# Tuning an antibody Fv against YcgL domain-containing protein M5M_18135

The target is the YcgL domain-containing protein M5M_18135.

Target sequence: MTDAIKYLCDIYRSPKDGDMYLYVLKSDGLSRVPEALTARFGQPKHVMTLLLREGRKLARVDVEKVKAALDSQGFYLQLPPPKDDYMTDINKHNSKLM

Starting Fv, with VH and VL each numbered sequentially: VH: QVQLQESGPGLVKPSETLSLTCTVSGFSDSIYLDHWVRQAPGKGLEWLGVITSRRVTHYNTPFTSRLTISVDTSKNQFSLKLSSVTAADTAVYYCARKVPGKSPHWGQGTLVTVSS VL: EIVLTQSPDFQSVTPKEKVTITCRASQSLFLTLHWYQQKPDQSPKLLIKHAYELESGIPSRFSGSGSGTDFTLTINSLEAEDAATYYCQQVMDLPYTFGQGTKLEIK

Computed backbone of the complex, before any changes:
């Protein structure tokens, strides 16, 4: 029993700004996301559930930065790069890991 | 009440290692992030790095080769070591703990002077 | 790395005036920007979190606005005790960064 907490994450997409993704720990759900952020993000649409493991790589996302944000504030907000097909890459890559 | 207190030598010689410890008391949360921030005299705040409750570290770019942040959970402490210091490293050093959904807690700061 | 540029660097103001401090980010932060107050010889104190959200115990004369790259801290009726240095901080992406600071003095 070396690890009491796992990084099992739910990933949501913004219906208002469809190139934004919100990562939360599944155990917390959206409870740690501020209301002001939720109001701007919109009603979150669930995309996938993903276990962040040591060495796992995600398209356009540094897993260790996601872990740090989850520890610090309870969510990680991913914004798209301008004029880039990163949404397709993210979804394709992460879907293969599910 | 949650309290953070920095401790360590106030004077460090050039080229040596600056070492500070932050002791945390009155704390019960299992998820948090521990920061080090410094402020040179008359200057702004500079974020140095962080260690999470899962022992993940991240350092500000200028410090990646010189900075180590570590924890001792049995003593409720986290520490900073900055190697090869110069006069430019003279600053007030702050520790801080952030828990999701709660206000951050800051130490009072400790001045470290780098001088012969 | 996300650079935060505050404006102005310094402002001398009369009590009861409205004060506006801006923070411009080199990349979009959405809403993940905080404002801190620091008085001489004190630790930084959180005022505003996530661009808009007033921290518990902070007077209602303080408010925050903005999103994306342009953020504003407003003090609607300055009190003498508000003389301090104000910093914005981004927590969107590592490494976390502070703006250079805005010092307010009372005339």
């Amino acid at each position: 029993m070396t690890d009491a907490i796992k990084y099992l994450c739910d990933i949501y997409r913004s219906p208002k700004d469809g190139d934004m993704y919100l990562y939360v720990l599944k155990s917390d759900g959206l409870s740690r996301v501020p209301e002001a952020l939720t109001a701007r993000f919109g009603q979150p649409k669930h995309v996938m559930t993903l276990l962040l493991r040591e060495g796992r790589k995600l398209a356009r996302v540094d897993v260790e930065k996601v872990k740090a944000a989850l520890d610090s504030q309870g969510f990680y907000l991913q914004l798209p790069p301008p004029k880039d097909d990163y949404m397709t890459d993210i979804n394709k890559h992460n879907s293969k890991l599910m | 009440q949650v309290q953070l207190q920095e401790s360590g030598p106030g004077l460090v010689k050039p080229s040596e290692t600056l070492s500070l410890t932050c002791t945390v008391s009155g704390f019960s949360d299992s998820i948090y992030l521990d920061h080090w921030v410094r402020q040179a005299p008359g200057k702004g705040l500079e974020w140095l790095g962080v260690i999470t409750s899962r022992r993940v570290t991240h350092y500000n770019t200028p410090f990646t080769s010189r900075l180590t942040i570590s924890v001792d959970t049995s003593k409720n402490q986290f520490s900073l070591k900055l190697s090869s210091v110069t006069a430019a490293d003279t600053a007030v050093y702050y520790c801080a703990r952030k828990v999701p959904g709660k206000s951050p807690h800051w130490g009072q700061g400790t001045l470290v002077t780098v001088s012969s | 790395e996300i650079v935060l540029t505050q404006s102005p660097d310094f402002q001398s103001v009369t009590p009861k005036e409205k004060v506006t401090i801006t923070c411009r980010a080199s990349q979009s932060l959405f809403l993940t920007l905080h404002w801190y107050q620091q008085k001489p010889d004190q630790s930084p104190k959180l005022l505003i979190k996530h661009a808009y959200e007033l921290e518990s115990g902070i007077p209602s004369r303080f408010s925050g606005s903005g999103s994306g790259t342009d953020f504003t801290l407003t003090i609607n009726s300055l009190e003498a005790e508000d003389a301090a240095t104000y910093y914005c901080q981004q927590v969107m992406d590592l490494p976390y960064t502070f703006g250079q600071g805005t010092k307010l003095e009372i005339k």

All structures and binding outcomes described here are computational predictions, and none comes from an experiment.

## Round 1: VH R54I

Q: What happens when VH R54I puts a branched hydrocarbon in place of an arginine in CDR-H2?

A: Computed binding goes down, so the starting design remains the template, the best design so far and the one on which the next substitution is made. VH Arg54 lies against target Ile5 and Tyr7. The variant cannot be placed reliably on the target, so its contacts are unknown, but isoleucine may be too short or too nonpolar for this spot.

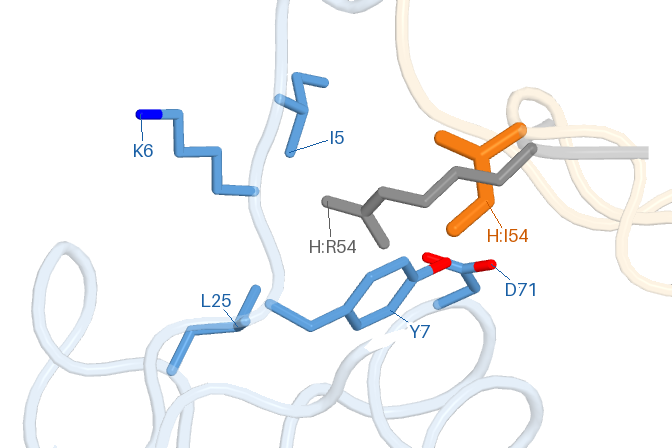
VH R54I laid onto the template's pose, with the old side chain gray, the new one orange, and target Ile5, Lys6, Tyr7, Leu25 and Asp71 blue. Each close-up shows one of several predicted models, with close polar atoms joined by dashes; the discussion ignores those that don't recur across predictions.

## Round 2: VL Y96F

Q: VL Y96F removes a hydroxyl from CDR-L3. Does it matter?

A: Yes, the variant is inferior by the score and is set aside. VL Tyr96 only grazes target Ala69 and Ser72, and the phenylalanine version yields no dependable model of the complex. Such light contacts do not explain the loss.

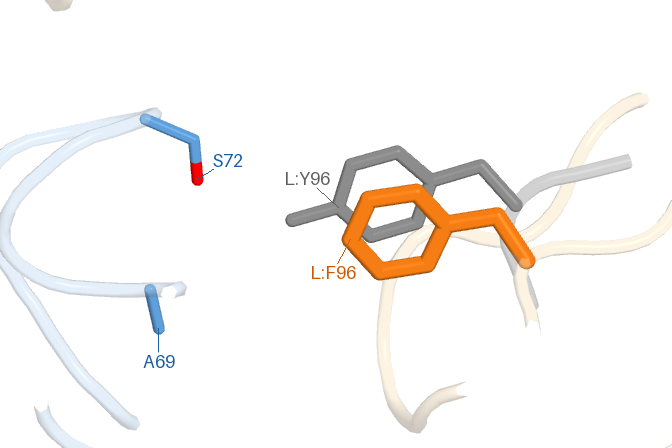
VL Y96F beside target Ala69 and Ser72.

## Round 3: VL F30M

Q: How does the Fv fare when VL F30M trades an aromatic ring in CDR-L1 for a flexible chain?

A: Its computed binding falls, and the template stays. VL Phe30 nestles among target Met20, Leu37, Arg40, Leu77 and Leu79, a largely hydrophobic patch. The methionine variant's position is uncertain. Although also nonpolar, methionine probably covers this patch less well than a broad, rigid ring.

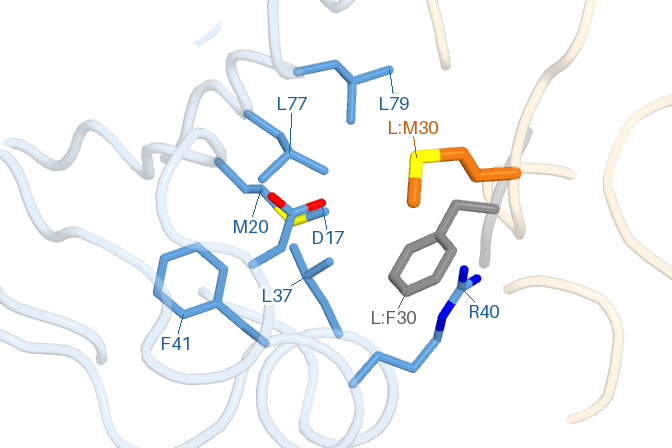
VL F30M among target residues including Met20, Leu37, Arg40, Leu77 and Leu79.

## Round 4: VH P100N

Q: What does VH P100N do by making a CDR-H3 position polar and more flexible?

A: Computed binding is about unchanged, and proline is kept. VH Pro100 touches target Arg32, Asp71, Ser72 and Gln73, and its backbone hydrogen-bonds to Arg32. Asparagine still touches Arg32 and Gln73 but bonds to the Gln73 backbone instead, while VH Ile31 loses contact with target Asp71. The new bond may roughly offset the losses.

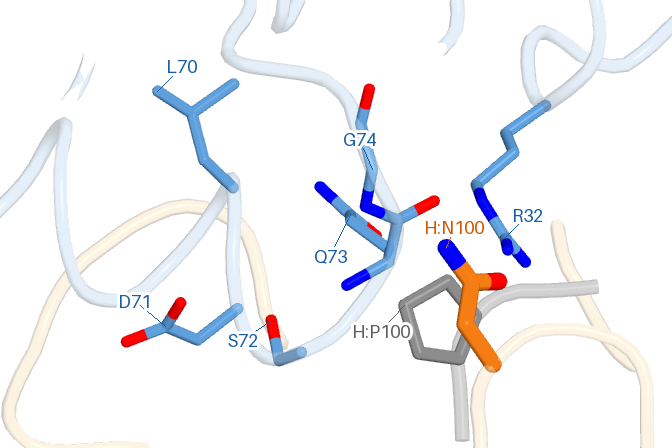
VH P100N with target Arg32 and the stretch from Leu70 to Gly74.

## Round 5: VH L33Y

Q: VH L33Y brings a larger, aromatic side chain into CDR-H1. Which way does computed binding move?

A: It goes down, so leucine stays. VH Leu33 rests on Ala68 and Ser72 of a target helix. No trustworthy pose emerges with tyrosine, whose ring may need more room than the helix leaves.

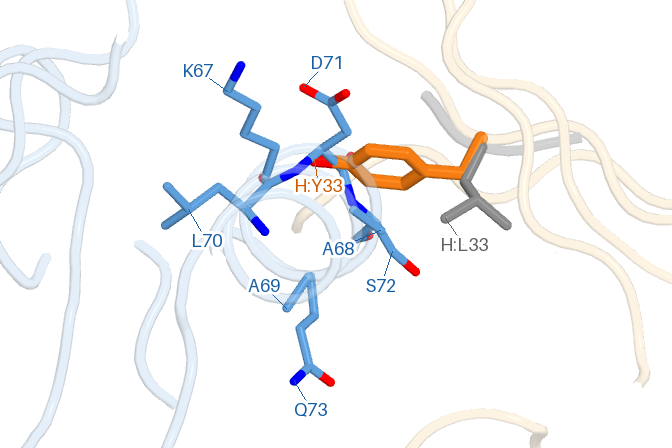
VH L33Y laid onto the template's pose, beside target Lys67 through Gln73.

## Round 6: VL F30Y

Q: What if VL F30Y keeps the CDR-L1 ring and adds a hydroxyl?

A: The result is inferior by the score, and phenylalanine remains. The variant's contacts cannot be assigned with confidence, but a hydroxyl near target Met20, Leu37, Leu77 and Leu79 might shed water without finding a partner. Together with round 3, this suggests that the patch prefers a side chain both aromatic and nonpolar.

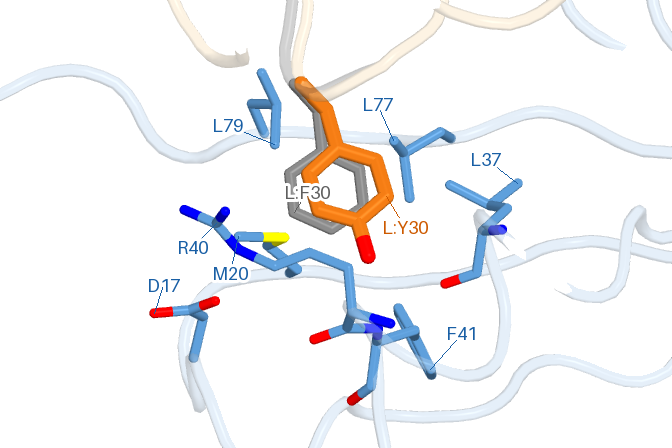
VL F30Y laid onto the template's pose, near target Met20, Leu37, Arg40, Phe41, Leu77 and Leu79.

## Round 7: VL T32L

Q: What follows when VL T32L replaces a small polar residue in CDR-L1 with leucine?

A: Computed binding goes up, and this variant becomes the template. VL Thr32 hardly reaches target Phe75, whereas leucine settles against both Phe75 and Leu77. The added hydrophobic contact appears to outweigh the loss of one between VH Pro100 and target Asp71.

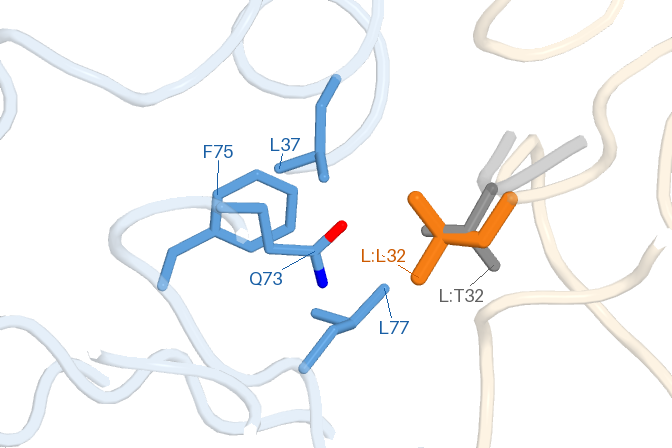
VL T32L with target Leu37, Gln73, Phe75 and Leu77.

## Round 8: VL M92E

Q: VL M92E introduces a negative charge into CDR-L3. How does the variant compare?

A: It is far inferior by the score and is dropped. In the template, VL Met92 leans on target Leu77 and Leu79; with glutamate, the complex has no reliable predicted arrangement. Burying a carboxylate beside leucines, which cannot balance its charge, is the likely cost.

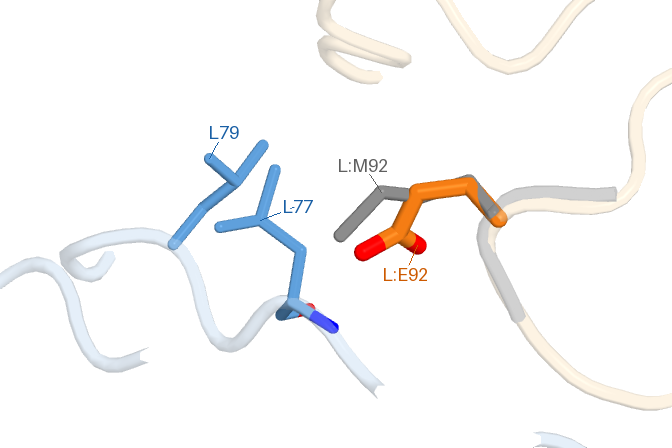
VL M92E laid onto the template's pose, next to target Leu77 and Leu79.

## Round 9: VL L31V

Q: What comes of shortening a CDR-L1 side chain with VL L31V?

A: The variant is superior by the score and takes over as the template. VL Leu31 touches target Ala36 and Arg40 at this stage, and valine keeps both while adding Leu37. VL Glu53 also gains a hydrogen bond to the backbone of target Ala36. The smaller residue may let VL sit more snugly against this helix.

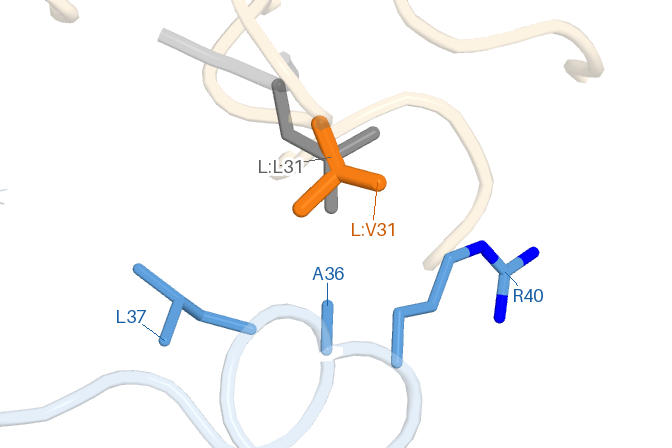
VL L31V against target Ala36, Leu37 and Arg40.

## Round 10: VL D93W

Q: VL D93W exchanges an acid in CDR-L3 for a large aromatic group. What is the effect?

A: Computed binding declines, and aspartate is retained. VL Asp93 forms a salt bridge with target Lys65. Tryptophan lies against Lys65 and reaches target Tyr76, but that surface contact apparently does not make up for the lost charge pair.

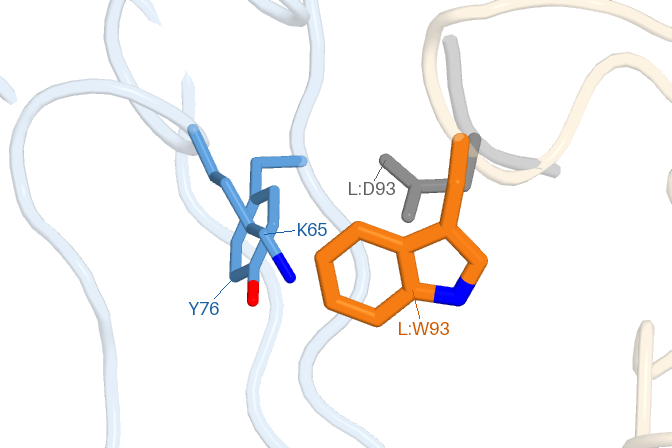
VL D93W with target Lys65 and Tyr76.

## Round 11: VL M92Q

Q: How does a neutral amide do in CDR-L3, as supplied by VL M92Q?

A: Computed binding rises, and the substitution joins the template. Where methionine simply touches target Leu77 and Leu79, glutamine keeps the Leu79 contact and hydrogen-bonds to the Leu77 backbone. Glutamate has nearly the same shape, so the contrast with round 8 probably reflects glutamine's neutrality and its ability to donate a hydrogen bond. Even a hydrophobic target residue offers polar backbone atoms.

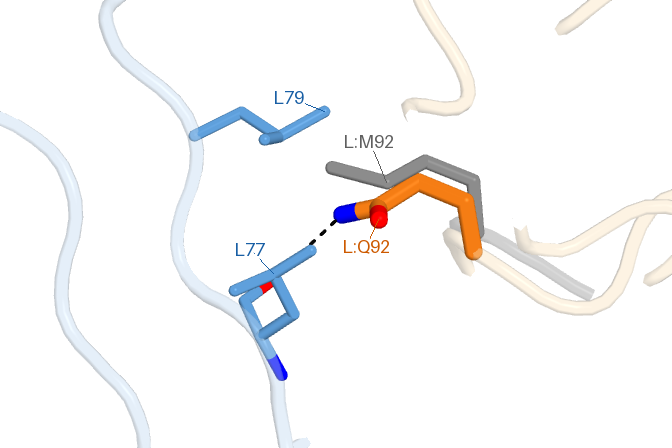
VL M92Q with target Leu77 and Leu79, the previous binder laid onto the new pose.

## Round 12: VH L33S

Q: VH L33S makes a CDR-H1 residue small and polar. Where does the variant rank?

A: It is superior by the score and is carried forward. VH Leu33 now touches just target Ser72, and serine keeps that contact while adding a hydrogen bond to it. Elsewhere, VH Arg54 gains a hydrogen bond to target Tyr7 and VH Lys98 meets target Ser72, while VH Arg54 leaves target Ile5 and VH His58 leaves target Lys65. The benefit may come from both the serine's bond and this wider resettling.

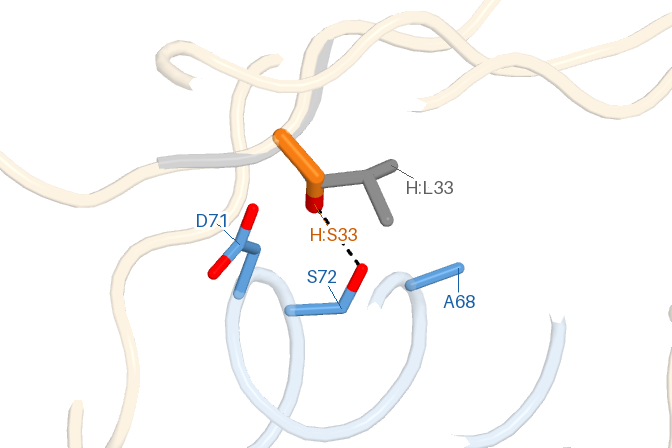
VH L33S beside target Ala68, Asp71 and Ser72.

## Round 13: VL Y96P

Q: What happens when VL Y96P replaces the CDR-L3 tyrosine with proline?

A: Computed binding holds about steady, and the template keeps tyrosine. VL Tyr96 just brushes target Ala69 and Gln73, and proline makes no lasting contact. The ring seems dispensable in this template, and the contacts do not reveal why phenylalanine fares worse in the starting design.

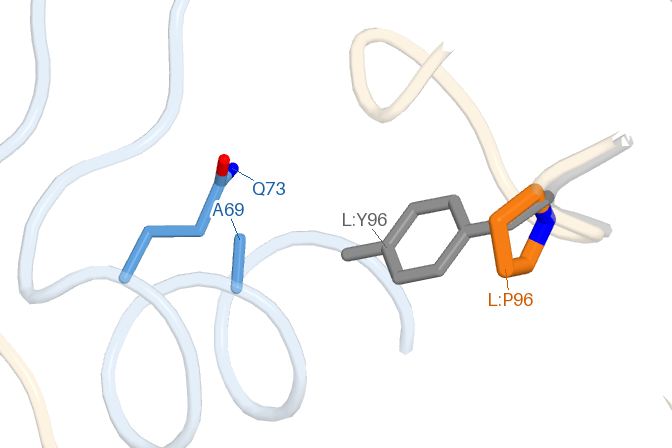
VL Y96P near target Ala69 and Gln73.

## Round 14: VL L94E

Q: Does VL L94E, which turns a CDR-L3 leucine into an acid, shift the prediction?

A: The two designs are about level by the score, so leucine stays. Both residues touch target Lys65 and hydrogen-bond to it through their own backbone, which may explain the tolerance; glutamate shows no salt bridge. VH Thr52 gains contact with target Ala68, and VH His58 with target Glu64 and Lys65, but VH Arg54 loses its bond to target Tyr7.

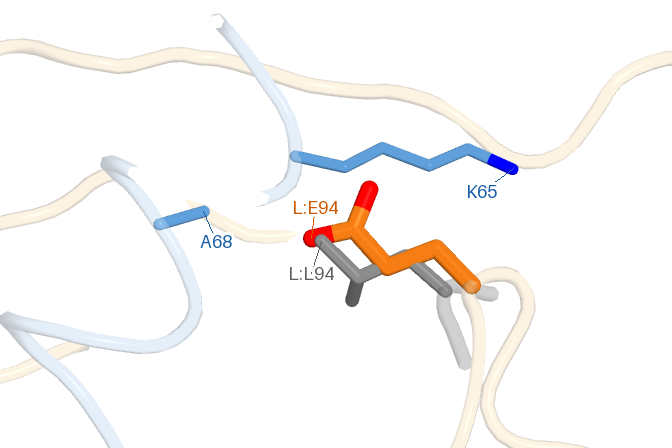
VL L94E with target Lys65 and Ala68.

## Round 15: VH S33E

Q: VH S33E places a longer, charged side chain in CDR-H1. What is the result?

A: Computed binding drops sharply, and serine is kept. Glutamate still touches target Ser72 but lacks serine's hydrogen bond. Although VH Arg54 regains target Ile5, it loses its bond to Tyr7, and target Asp71 loses both its contact with VH Ile31 and its bond with VH Thr52. Crowding, as suspected for tyrosine, and repulsion from Asp71 are plausible causes.

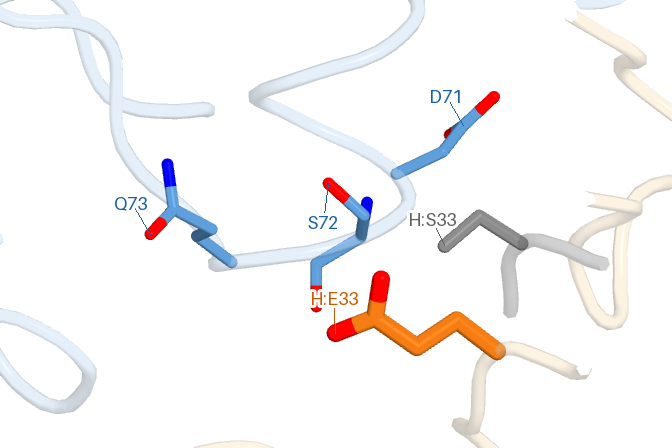
VH S33E beside target Asp71, Ser72 and Gln73.

## Round 16: VL E53F

Q: What changes when VL E53F swaps an acid in CDR-L2 for an aromatic ring?

A: Computed binding stays much the same, and the template is unaltered. VL Glu53 touches target Ala36 and hydrogen-bonds to the backbone of Glu35 and Ala36. Phenylalanine rests on both without those bonds, and VL Tyr52 loses contact with Ala36. Nonpolar contact seems to compensate roughly for the missing bonds.

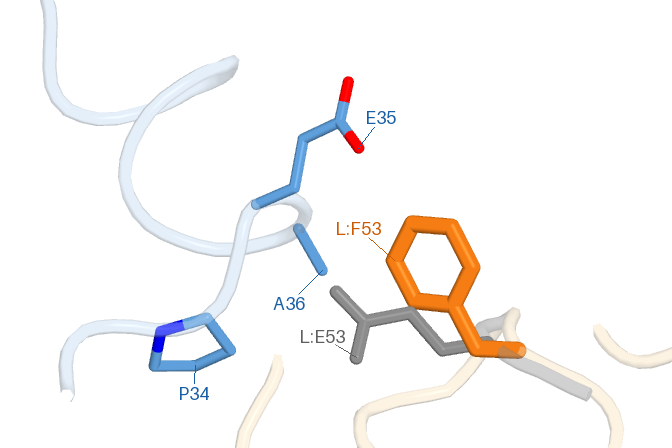
VL E53F with target Pro34, Glu35 and Ala36.

## The resulting design

The best design is the template from round 12, which carries VH L33S and VL L31V+T32L+M92Q. By the score, it is far superior to the starting Fv, and its interface is predicted with confidence.

Final sequence: VH: QVQLQESGPGLVKPSETLSLTCTVSGFSDSIYSDHWVRQAPGKGLEWLGVITSRRVTHYNTPFTSRLTISVDTSKNQFSLKLSSVTAADTAVYYCARKVPGKSPHWGQGTLVTVSS VL: EIVLTQSPDFQSVTPKEKVTITCRASQSLFVLLHWYQQKPDQSPKLLIKHAYELESGIPSRFSGSGSGTDFTLTINSLEAEDAATYYCQQVQDLPYTFGQGTKLEIK

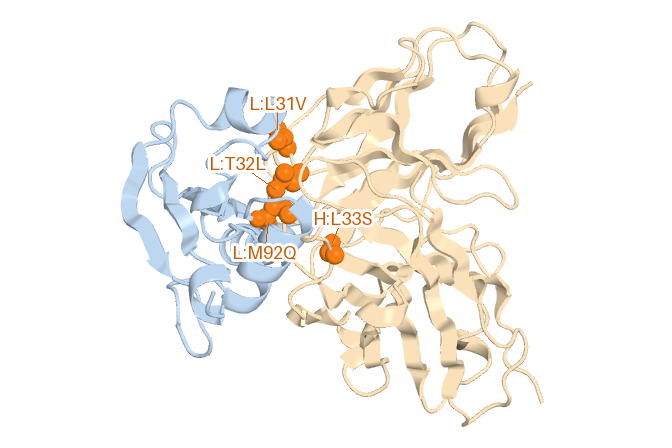
The whole final complex, with the target pale blue, the binder pale orange, and the side chains that differ from the start as orange spheres.

## What this target wants from a binder

The predictions favor nonpolar side chains where CDR-L1 meets the target's hydrophobic surface: VL Phe30 over Met20, Leu37, Phe41, Leu77 and Leu79, a compact VL Val31 against Ala36 and Leu37, and VL Leu32 reaching Phe75 and Leu77.

Around that surface, they favor well-matched polar groups. VL Gln92 offers a neutral amide to the backbone of target Leu77, and VL Asp93 pairs with target Lys65. A small VH Ser33 hydrogen-bonds to target Ser72, while the long VH Arg54 bonds to target Tyr7 and the Lys6 backbone and forms a salt bridge with Asp71.

The substitutions tried at VH Pro100, VL Glu53 and VL Leu94 make little predicted difference, and VL Tyr96 gives mixed results. The predictions argue most strongly against glutamate at VH position 33 or VL position 92. They also disfavor tyrosine at VH position 33, methionine or tyrosine in place of VL Phe30, and trading the charge of VH Arg54 or VL Asp93 for a hydrophobic side chain.